Designing a nanobody against a bacterial flavin reductase

The target is a bacterial flavin reductase: MKRTPITFSQLKAQPFEIFNTGWFILSAGDFAKGEYNGMTISWGSFGTLWGKPFAMVVVRPQRHTLPFLDNGDSFTLSAFGPEHKDALKFFGSKSGAQFDKFKETGLIAEAAQSVAAPAIAEAELVIECRKTYADWMKPECFIDTKAIADWYPAKDFHKIVFGEVTAVSAVEKYWK

The starting nanobody, numbered sequentially rather than by an antibody scheme: EVQLVESGGGLVQAGGSLRLSCVASGIEIDFNYLAWYRQPPGNERDWVATIYDDITKYADSVKGRFTVSRDNAKNTLYLQMNSLEPEDTATYYCWDANDRIWGQGTLVTVSS

This is the structural model for those sequences.
């Protein structure tokens, strides 16, 4: 099944389900240079900011993908059918510092349409983003302080990263 | 039914070791932010250790003595406790932040 380029306005996805149940692989770095990494995420959002479509992701400081995300100007989000669930679990539970996750899972990194970060050939949906804003969650900015107790007892607050959506490709269920 | 069930607690002499288990049912925990907490008698519940992906973090009081791990095939979280001290006496709970559930607890008593 092959993805087709679509506009962001054609995209049909339920964000709460696709993030929290479907998951994405977040990929960053530079495919052409062979310097890239990825990790499974279940938290993020889509929307409009500064008049442009965006995706937002959060990444903890210890994740091996973070240096690739920090040093590059882009990232991609790739969603998959259920047959790839084990690959997503691997990308979510293993460090790219100790494993070549693409080799271990058989997922194929490939050039994205509009950004340096890789796309993934087996993905049913790829959203390509150019970074626009990033900052760390700060403890003094939490209004719901219970979230600090629940998620950050080790003080490893997420980095928030926004990207303008520059390209989307998807199989038919995501646009028709 | 979603639940977490701890086991492995008991009485142990100072300097000894114990391994706690937390078995999850009704959910898969292999992608979750999981933690161990403990509640010493008469005190508040304190954070002990966290595992997320391959990343582990520990409270200062247990670093070098305790190790958190998980076995995704058995849907189980572990806490290996070595060089136990009387101050480690507490009821130990596992916590799954994604599903917002606690286990029922398992008592560890370290005698001097």
């Amino acid at each position: 099944m092959k993805r087709t380029p679509i506009t962001f306005s054609q995209l049909k996805a339920q964000p709460f389900e696709i993030f929290n149940t479907g998951w994405f692989i977040l990929s960053a770095g530079d495919f052409a240079k062979g310097e890239y990494n990825g990790m499974t995420i279940s938290w993020g959002s889509f929307g409009t900011l500064w008049g442009k479509p965006f995706a937002m992701v959060v990444v903890r400081p210890q994740r091996h993908t973070l240096p690739f995300l920090d040093n590059g100007d882009s990232f991609t989000l790739s969603a998959f059918g259920p047959e790839h669930k084990d690959a997503l679990k691997f990308f979510g539970s293993k460090s790219g510092a100790q494993f070549d996750k693409f080799k271990e899972t058989g997922l194929i990194a490939e050039a994205a349409q509009s950004v340096a970060a890789p796309a993934i050939a087996e993905a049913e949906l790829v959203i390509e983003c150019r970074k626009t804003y990033a900052d760390w969650m700060k403890p003094e900015c939490f209004i719901d302080t219970k979230a600090i107790a629940d998620w950050y007892p080790a003080k490893d607050f997420h980095k928030i990263v926004f990207g303008e959506v520059t390209a989307v490709s998807a199989v038919e269920k995501y646009w028709k | 039914e979603v639940q977490l069930v701890e086991s492995g607690g008991g009485l142990v002499q100072a300097g000894g070791s114990l391994r706690l288990s937390c078995v999850a049912s009704g959910i898969e925990i292999d992608f979750n932010y999981l933690a161990w907490y403990r509640q010493p008698p008469g005190n508040e519940r304190d954070w002990v250790a966290t595992i997320y992906d391959d990343i582990t973090k520990y409270a200062d009081s247990v670093k070098g003595r305790f190790t958190v791990s998980r076995d995704n095939a058995k849907n189980t979280l572990y806490l290996q406790m070595n060089s136990l001290e009387p101050e480690d006496t507490a009821t130990y709970y596992c916590w799954d932040a994604n599903d917002r559930i606690w286990g029922q607890g398992t008592l560890v008593t370290v005698s001097s």

All structures and outcomes described here are computed predictions, and none has been verified by measurement.

Variant 1. The first replacement is Ile55Asn, in the binder's CDR2, where isoleucine rests against Gln62 and Arg63 of a target loop. The Ile55Asn form is predicted to grip the target less tightly, so the starting sequence remains the working design. Asparagine keeps Gln62 but loses Arg63. The binder's Lys57 also leaves Gln62, while its Tyr33 gains a hydrogen bond to target Asp156. An amide is probably a poor substitute for a hydrocarbon lying along these long side chains.

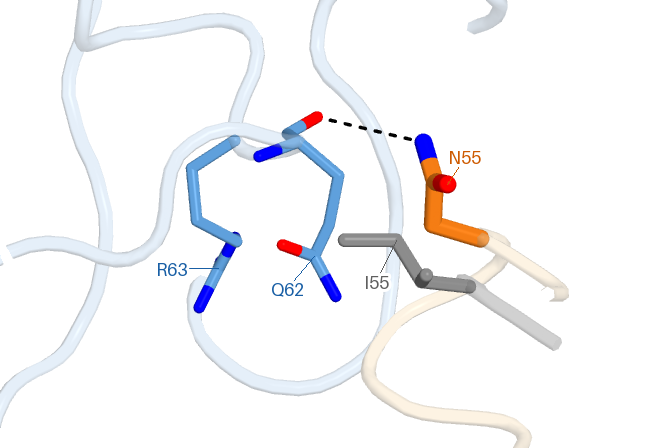
Ile55Asn beside target Gln62 and Arg63, with the old side chain gray, the new one orange and target residues blue. Dashes in these pictures mark polar contacts in a single prediction; the text goes by what most predictions agree on, which may be fewer bonds.

Variant 2. Asn98Met alters a CDR3 residue that leans on Trp151, in a target helix. The computed effect is a probable impairment, and Asn98 stays. Methionine lies against the same tryptophan and finds no new partner, so the contacts do not explain the loss.

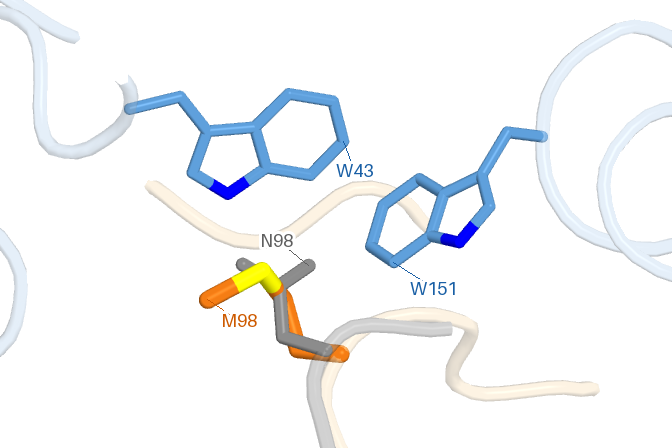
Asn98Met with target Trp43 and Trp151.

Variant 3. Phe31Tyr, Tyr52Ser and Ala97Pro come together. In CDR1, Phe31 sits against target Trp23, Thr40 and Gly92; in CDR2, Tyr52 lies on target Arg60; and in CDR3, Ala97 meets target Trp151. Interaction is predicted to be disfavoured, and none is kept. Tyr31 retains the old contacts and adds a hydrogen bond to target Ser42, but Ser52 has no steady partner. Pro97 reaches Asp150 as well as Trp151, while the binder's Trp95 stops packing against Asp150. Uncovering Arg60 may be costly, though the three effects cannot be separated.

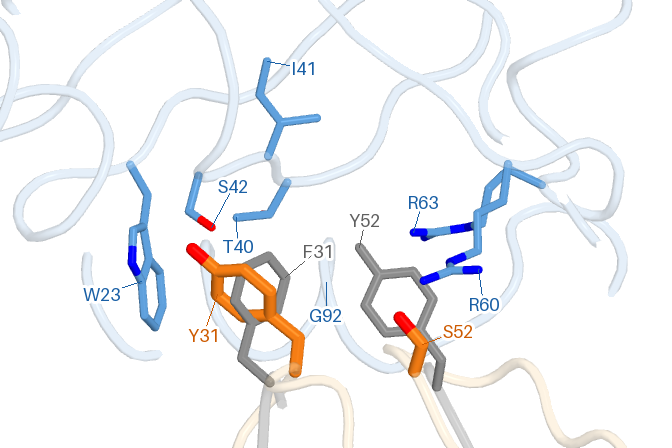
Phe31Tyr and Tyr52Ser with target residues including Trp23, Ser42, Arg60 and Gly92.

Variant 4. Tyr33Lys replaces a CDR1 ring that contacts target Arg60, Trp151 and Pro153 and donates a hydrogen bond to the Trp151 backbone. The modelled interface is far worse than that of the working design, and the variant is dropped. No reliable binding mode emerges. Lysine presumably cannot supply the ring's flat surface, and it would bring a positive charge close to Arg60.

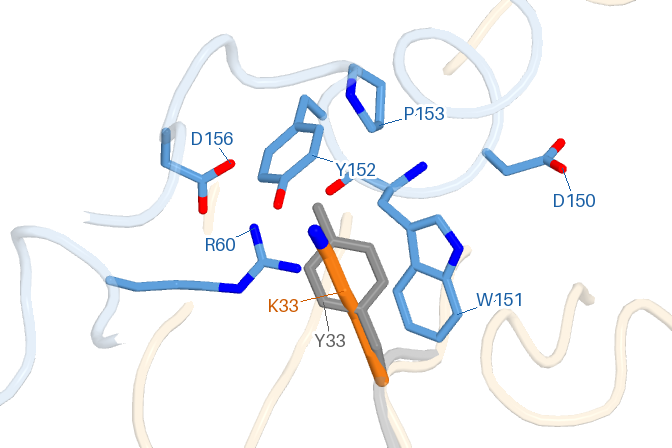
Tyr33Lys laid onto the working design's pose, near target Arg60, Trp151 and Pro153.

Variant 5. This variant combines Thr50Phe in CDR2 with Trp95Tyr and Ala97Phe in CDR3. Thr50 only grazes target Pro153, Trp95 lies on target Asp150 and hydrogen-bonds to its backbone, and Ala97 touches target Trp151. This form is expected to hold the target far less tightly and is set aside. Its position on the target is uncertain. Two new rings in place of small residues could crowd the interface, but the loss of the tryptophan could matter as much.

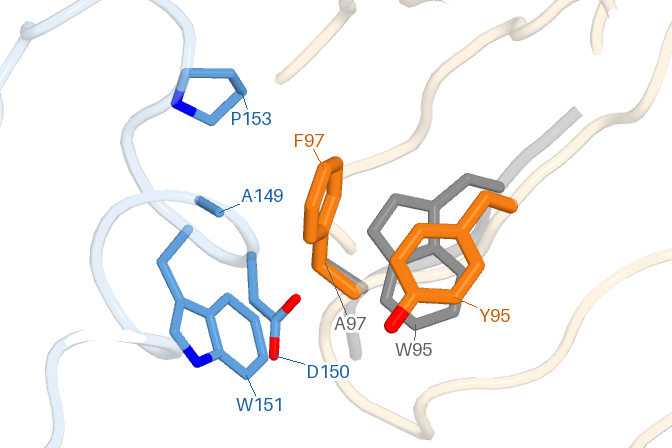
Ala97Phe and Trp95Tyr with target Ala149, Asp150, Trp151 and Pro153.

Variant 6. Next are Asp30Gly, Tyr33Trp and Asn98Gln. Asp30, in CDR1, forms a salt bridge with Lys89 of a target helix, Tyr33 sits among target Arg60, Trp151 and Pro153, and Asn98 also touches Trp151. The prediction is a severe impairment, leaving the working design unchanged. The binder has no dependable placement. Tryptophan may be too large for position 33, and glycine gives up a charge pair while loosening the loop, but neither is tested alone.

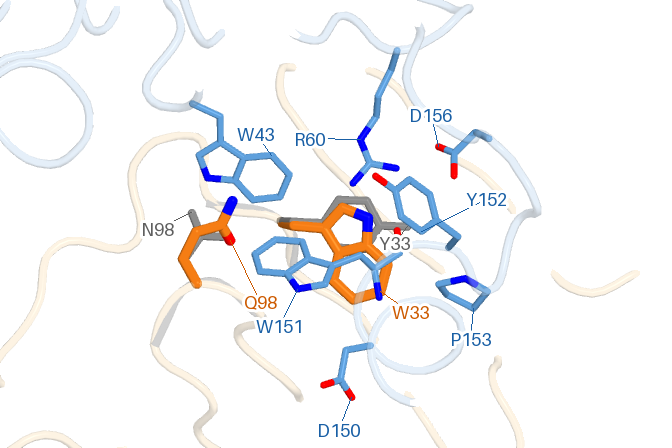
Tyr33Trp and Asn98Gln laid onto the working design's pose, near target Trp43, Arg60, Trp151 and Pro153.

Variant 7. Phe31Gly removes the side chain that lies against target Trp23, Thr40 and Gly92. Interaction is predicted to be strongly disfavoured, so Phe31 stays. This single replacement is enough to leave the binder without a convincing pose. The likely reason is that the patch needs covering by a sizeable nonpolar group, although glycine may also make CDR1 too mobile.

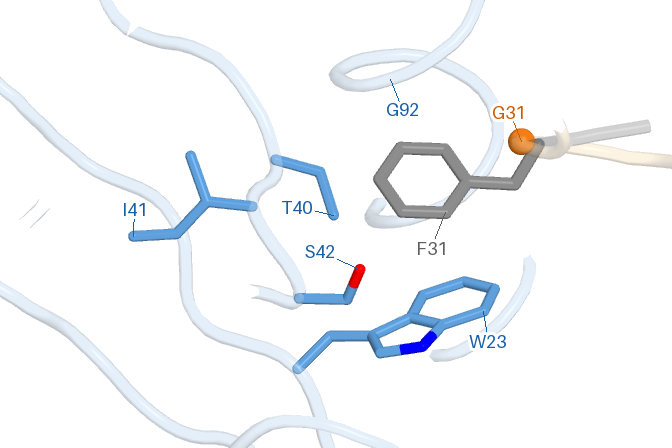
Phe31Gly laid onto the working design's pose, near target Trp23, Thr40 and Gly92.

Variant 8. Ile55Asn returns, now with Trp95Asn and Ala97His. The original residues contact target Gln62 and Arg63, Asp150, and Trp151, respectively. The interface is likely much worse than that of the working design, and all three are discarded. No trustworthy complex is obtained. Ile55Asn alone does less harm, which suggests that one or both CDR3 replacements add to the damage, perhaps by disturbing the fit against the target helix.

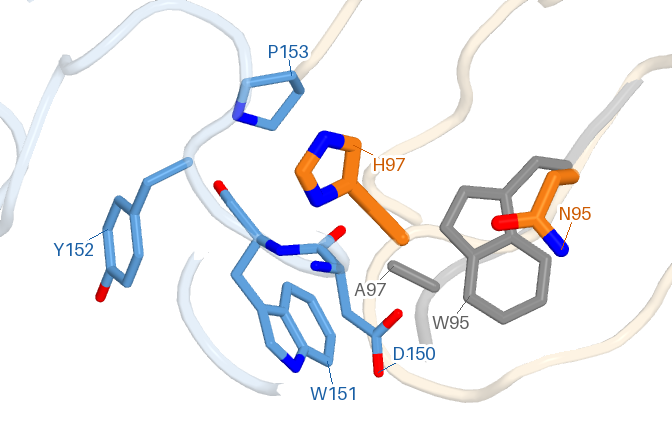
Ala97His and Trp95Asn laid onto the working design's pose, near target Asp150, Trp151 and Pro153.

Variant 9. Phe31Ser accompanies two CDR2 replacements, Asp53Leu and Asp54Asn. Phe31 covers the target's Trp23 patch, Asp53 pairs with target Arg63 and touches Gly92 and Ser93, and Asp54 hydrogen-bonds to target Ser95. The predicted grip is far weaker, and nothing is carried forward. The binder again fails to settle in a credible position. Given the glycine result, serine at 31 might suffice to explain this, though removing two negative charges near Arg63 may contribute.

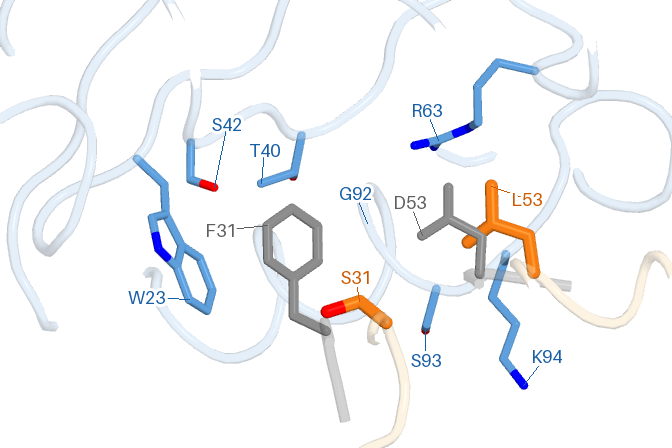
Asp53Leu and Phe31Ser with target residues including Trp23, Arg63, Gly92 and Ser93.

Variant 10. Tyr33Phe removes the hydroxyl that bonds to the backbone of target Trp151, from the ring that contacts Arg60, Trp151 and Pro153. The computed effect is a probable improvement, and this becomes the working design. Phenylalanine keeps all three packing partners without the hydrogen bond. The ring therefore seems to be what matters here, although the contacts do not show why losing the hydroxyl should help.

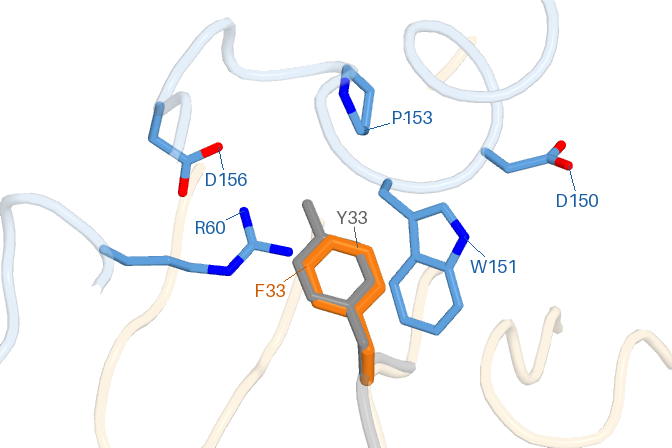
Tyr33Phe with target residues including Arg60, Trp151 and Pro153.

Variant 11. Asp30Leu changes a residue that, in the current model, only brushes target Lys89 and Ser93. Interaction is expected to be disfavoured, and Asp30 is retained. Leucine does settle against Lys89, but it cannot complement the charge. An acid may be useful near that lysine even without a steady salt bridge.

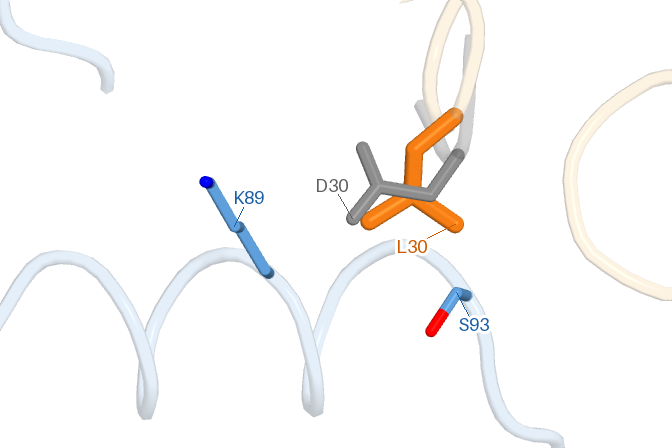
Asp30Leu with target Lys89 and Ser93.

Variant 12. Lys57Asn alters a CDR2 residue lying against target Gln62 and Ala154. The modelled interface is likely better than that of the working design, so Asn57 joins Phe33. Asparagine keeps the Ala154 contact and hydrogen-bonds to target Asp156, while the binder's Ile55 now also reaches Arg60. The short amide seems well matched to this loop, and removing a positive charge near the target's arginines may help too.

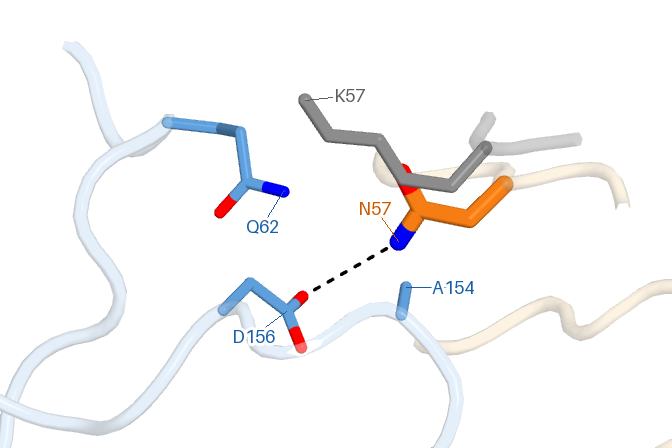
Lys57Asn with target Gln62, Ala154 and Asp156.

Variant 13. Phe31Leu puts a branched aliphatic side chain in place of the ring on target Trp23, Thr40 and Gly92. The Phe31Leu form is predicted to grip about as tightly, and the working design keeps phenylalanine. Leucine contacts the same residues. Set beside the glycine result, this suggests that the patch needs hydrophobic bulk but not necessarily an aromatic ring.

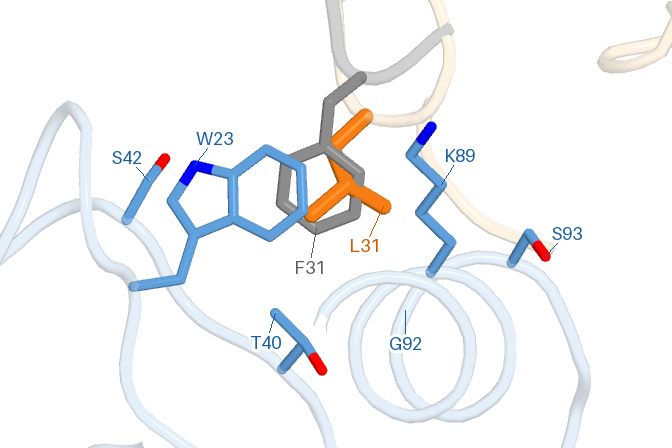
Phe31Leu with target residues including Trp23, Thr40 and Gly92.

Variant 14. Asp30Glu is combined with Tyr52Glu and Thr56Ile, both in CDR2. At this stage Asp30 forms a salt bridge with target Lys89, Tyr52 only skims target Arg60 and Arg63, and Thr56 has no regular partner. The prediction is a probable improvement, and all three enter the working design. Glu52 forms a salt bridge with Arg60, and the binder's Thr50 closes onto target Pro153. Glu30 scarcely reaches Lys89, and Ile56 makes no lasting contact. The new charge pair is the most plausible source of the gain, but it is not isolated.

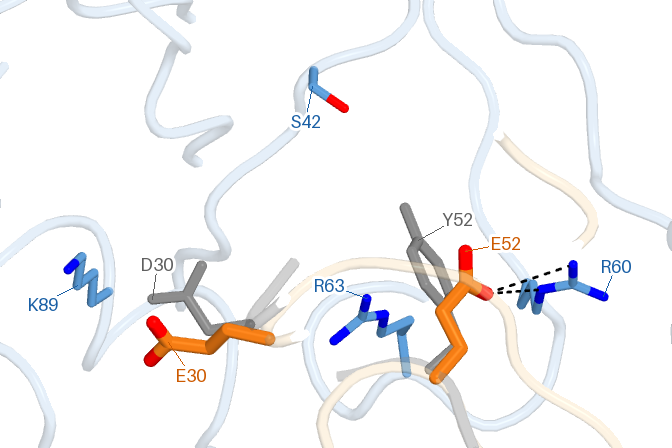
Tyr52Glu and Asp30Glu with target Ser42, Arg60, Arg63 and Lys89.

Variant 15. The replacements are Glu52Tyr, Asn57Ser and Asn98Asp. Glu52 pairs with target Arg60, Asn57 now hydrogen-bonds to both Gln62 and Asp156 while touching Ala154, and Asn98 rests on Trp151. Interaction is predicted to be disfavoured, so the working design stands. Tyr52 lies on Arg60 without a salt bridge, Ser57 makes only glancing contact with Gln62 and Ala154, and Asp98 stays on Trp151. The binder's Thr50 also loses its packing against Pro153. The lost polar bonds probably account for the decline, in unknown shares.

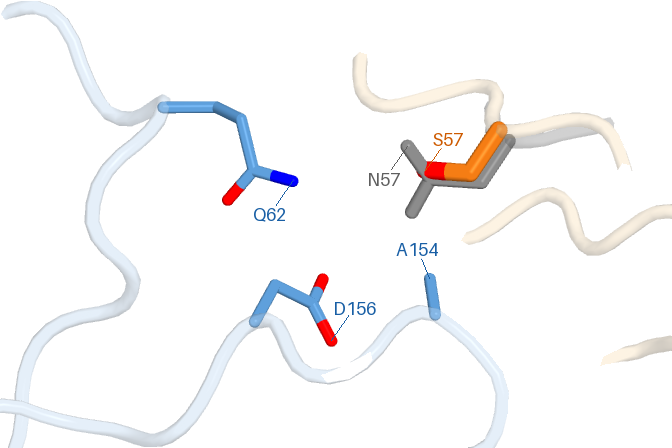
Asn57Ser with target Gln62, Ala154 and Asp156.

Variant 16. Trp95Thr shrinks the CDR3 residue that lies against target Asp150. The computed interface is far worse than that of the working design, and Trp95 stays. No reliable pose remains, as in both earlier variants that replaced this tryptophan, but here it is the only change. Its modest contact hardly explains so large an effect; the indole may also support the shape of CDR3.

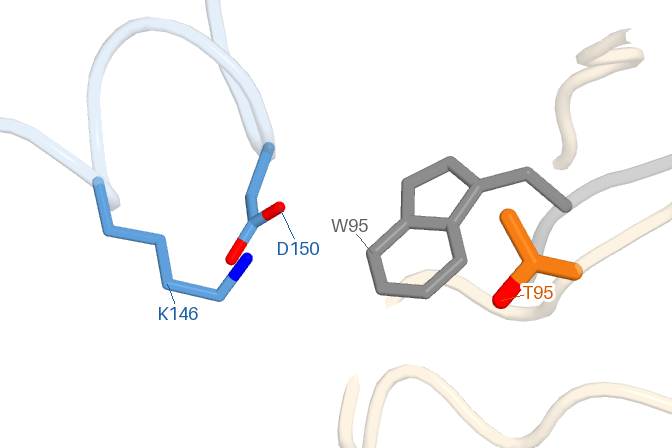
Trp95Thr with target Lys146 and Asp150.

Variant 17. Phe33Tyr restores the hydroxyl to the ring among target Arg60, Trp151 and Pro153. This form is expected to hold the target about as tightly, and Phe33 is kept. The hydrogen bond to the Trp151 backbone returns, while the binder's Thr50 no longer packs against Pro153. These changes may offset each other, and phenylalanine's earlier advantage appears to depend on the surrounding sequence.

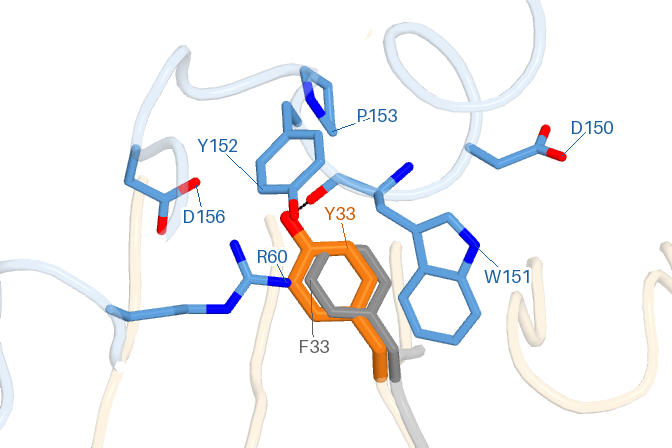
Phe33Tyr with target residues including Arg60, Trp151 and Pro153.

The best design overall is variant 14, carrying Asp30Glu, Tyr33Phe, Tyr52Glu, Thr56Ile and Lys57Asn. It is predicted to bind far better than the starting nanobody, with a confidently modelled interface.

Its sequence is: EVQLVESGGGLVQAGGSLRLSCVASGIEIEFNFLAWYRQPPGNERDWVATIEDDIINYADSVKGRFTVSRDNAKNTLYLQMNSLEPEDTATYYCWDANDRIWGQGTLVTVSS

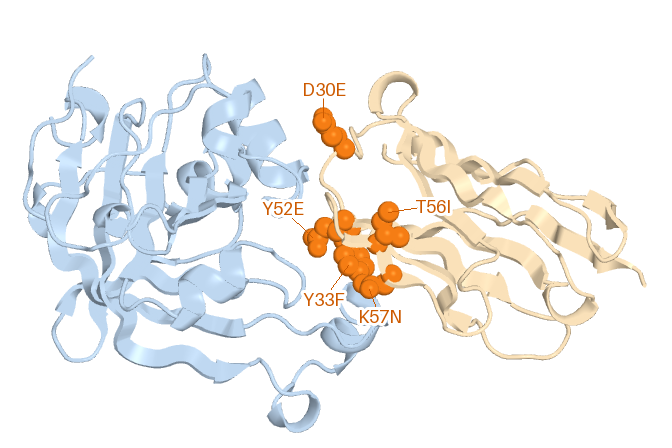
The final complex, with the target pale blue, the binder pale orange and side chains that differ from the start shown as orange spheres.

For this target, the predictions favour three large side chains on the binder: phenylalanine or leucine at 31 against target Trp23, phenylalanine or tyrosine at 33 among target Arg60, Trp151 and Pro153, and tryptophan at 95 against target Asp150. Binder Ala97 and Asn98 cover Trp151, and no variant replacing either does better. In the framework, Tyr37 bonds to the backbone of target Ala149 and Trp47 lies on Pro153 and Ala154, though neither is tested.

Around these, the models favour an acidic CDR2 facing the target's arginines, with Glu52 on Arg60 and Asp53 and Asp54 on Arg63, although none of these acids is tested alone. They also prefer hydrophobic Ile55 along that loop, Asn57 bonding to target Gln62 and Asp156, and an acid over leucine at 30, near target Lys89. The predictions argue against stripping the side chain from 31, putting lysine at 33, shrinking Trp95, or making position 55 an amide, and they give no support to bulkier residues at 97 or 98.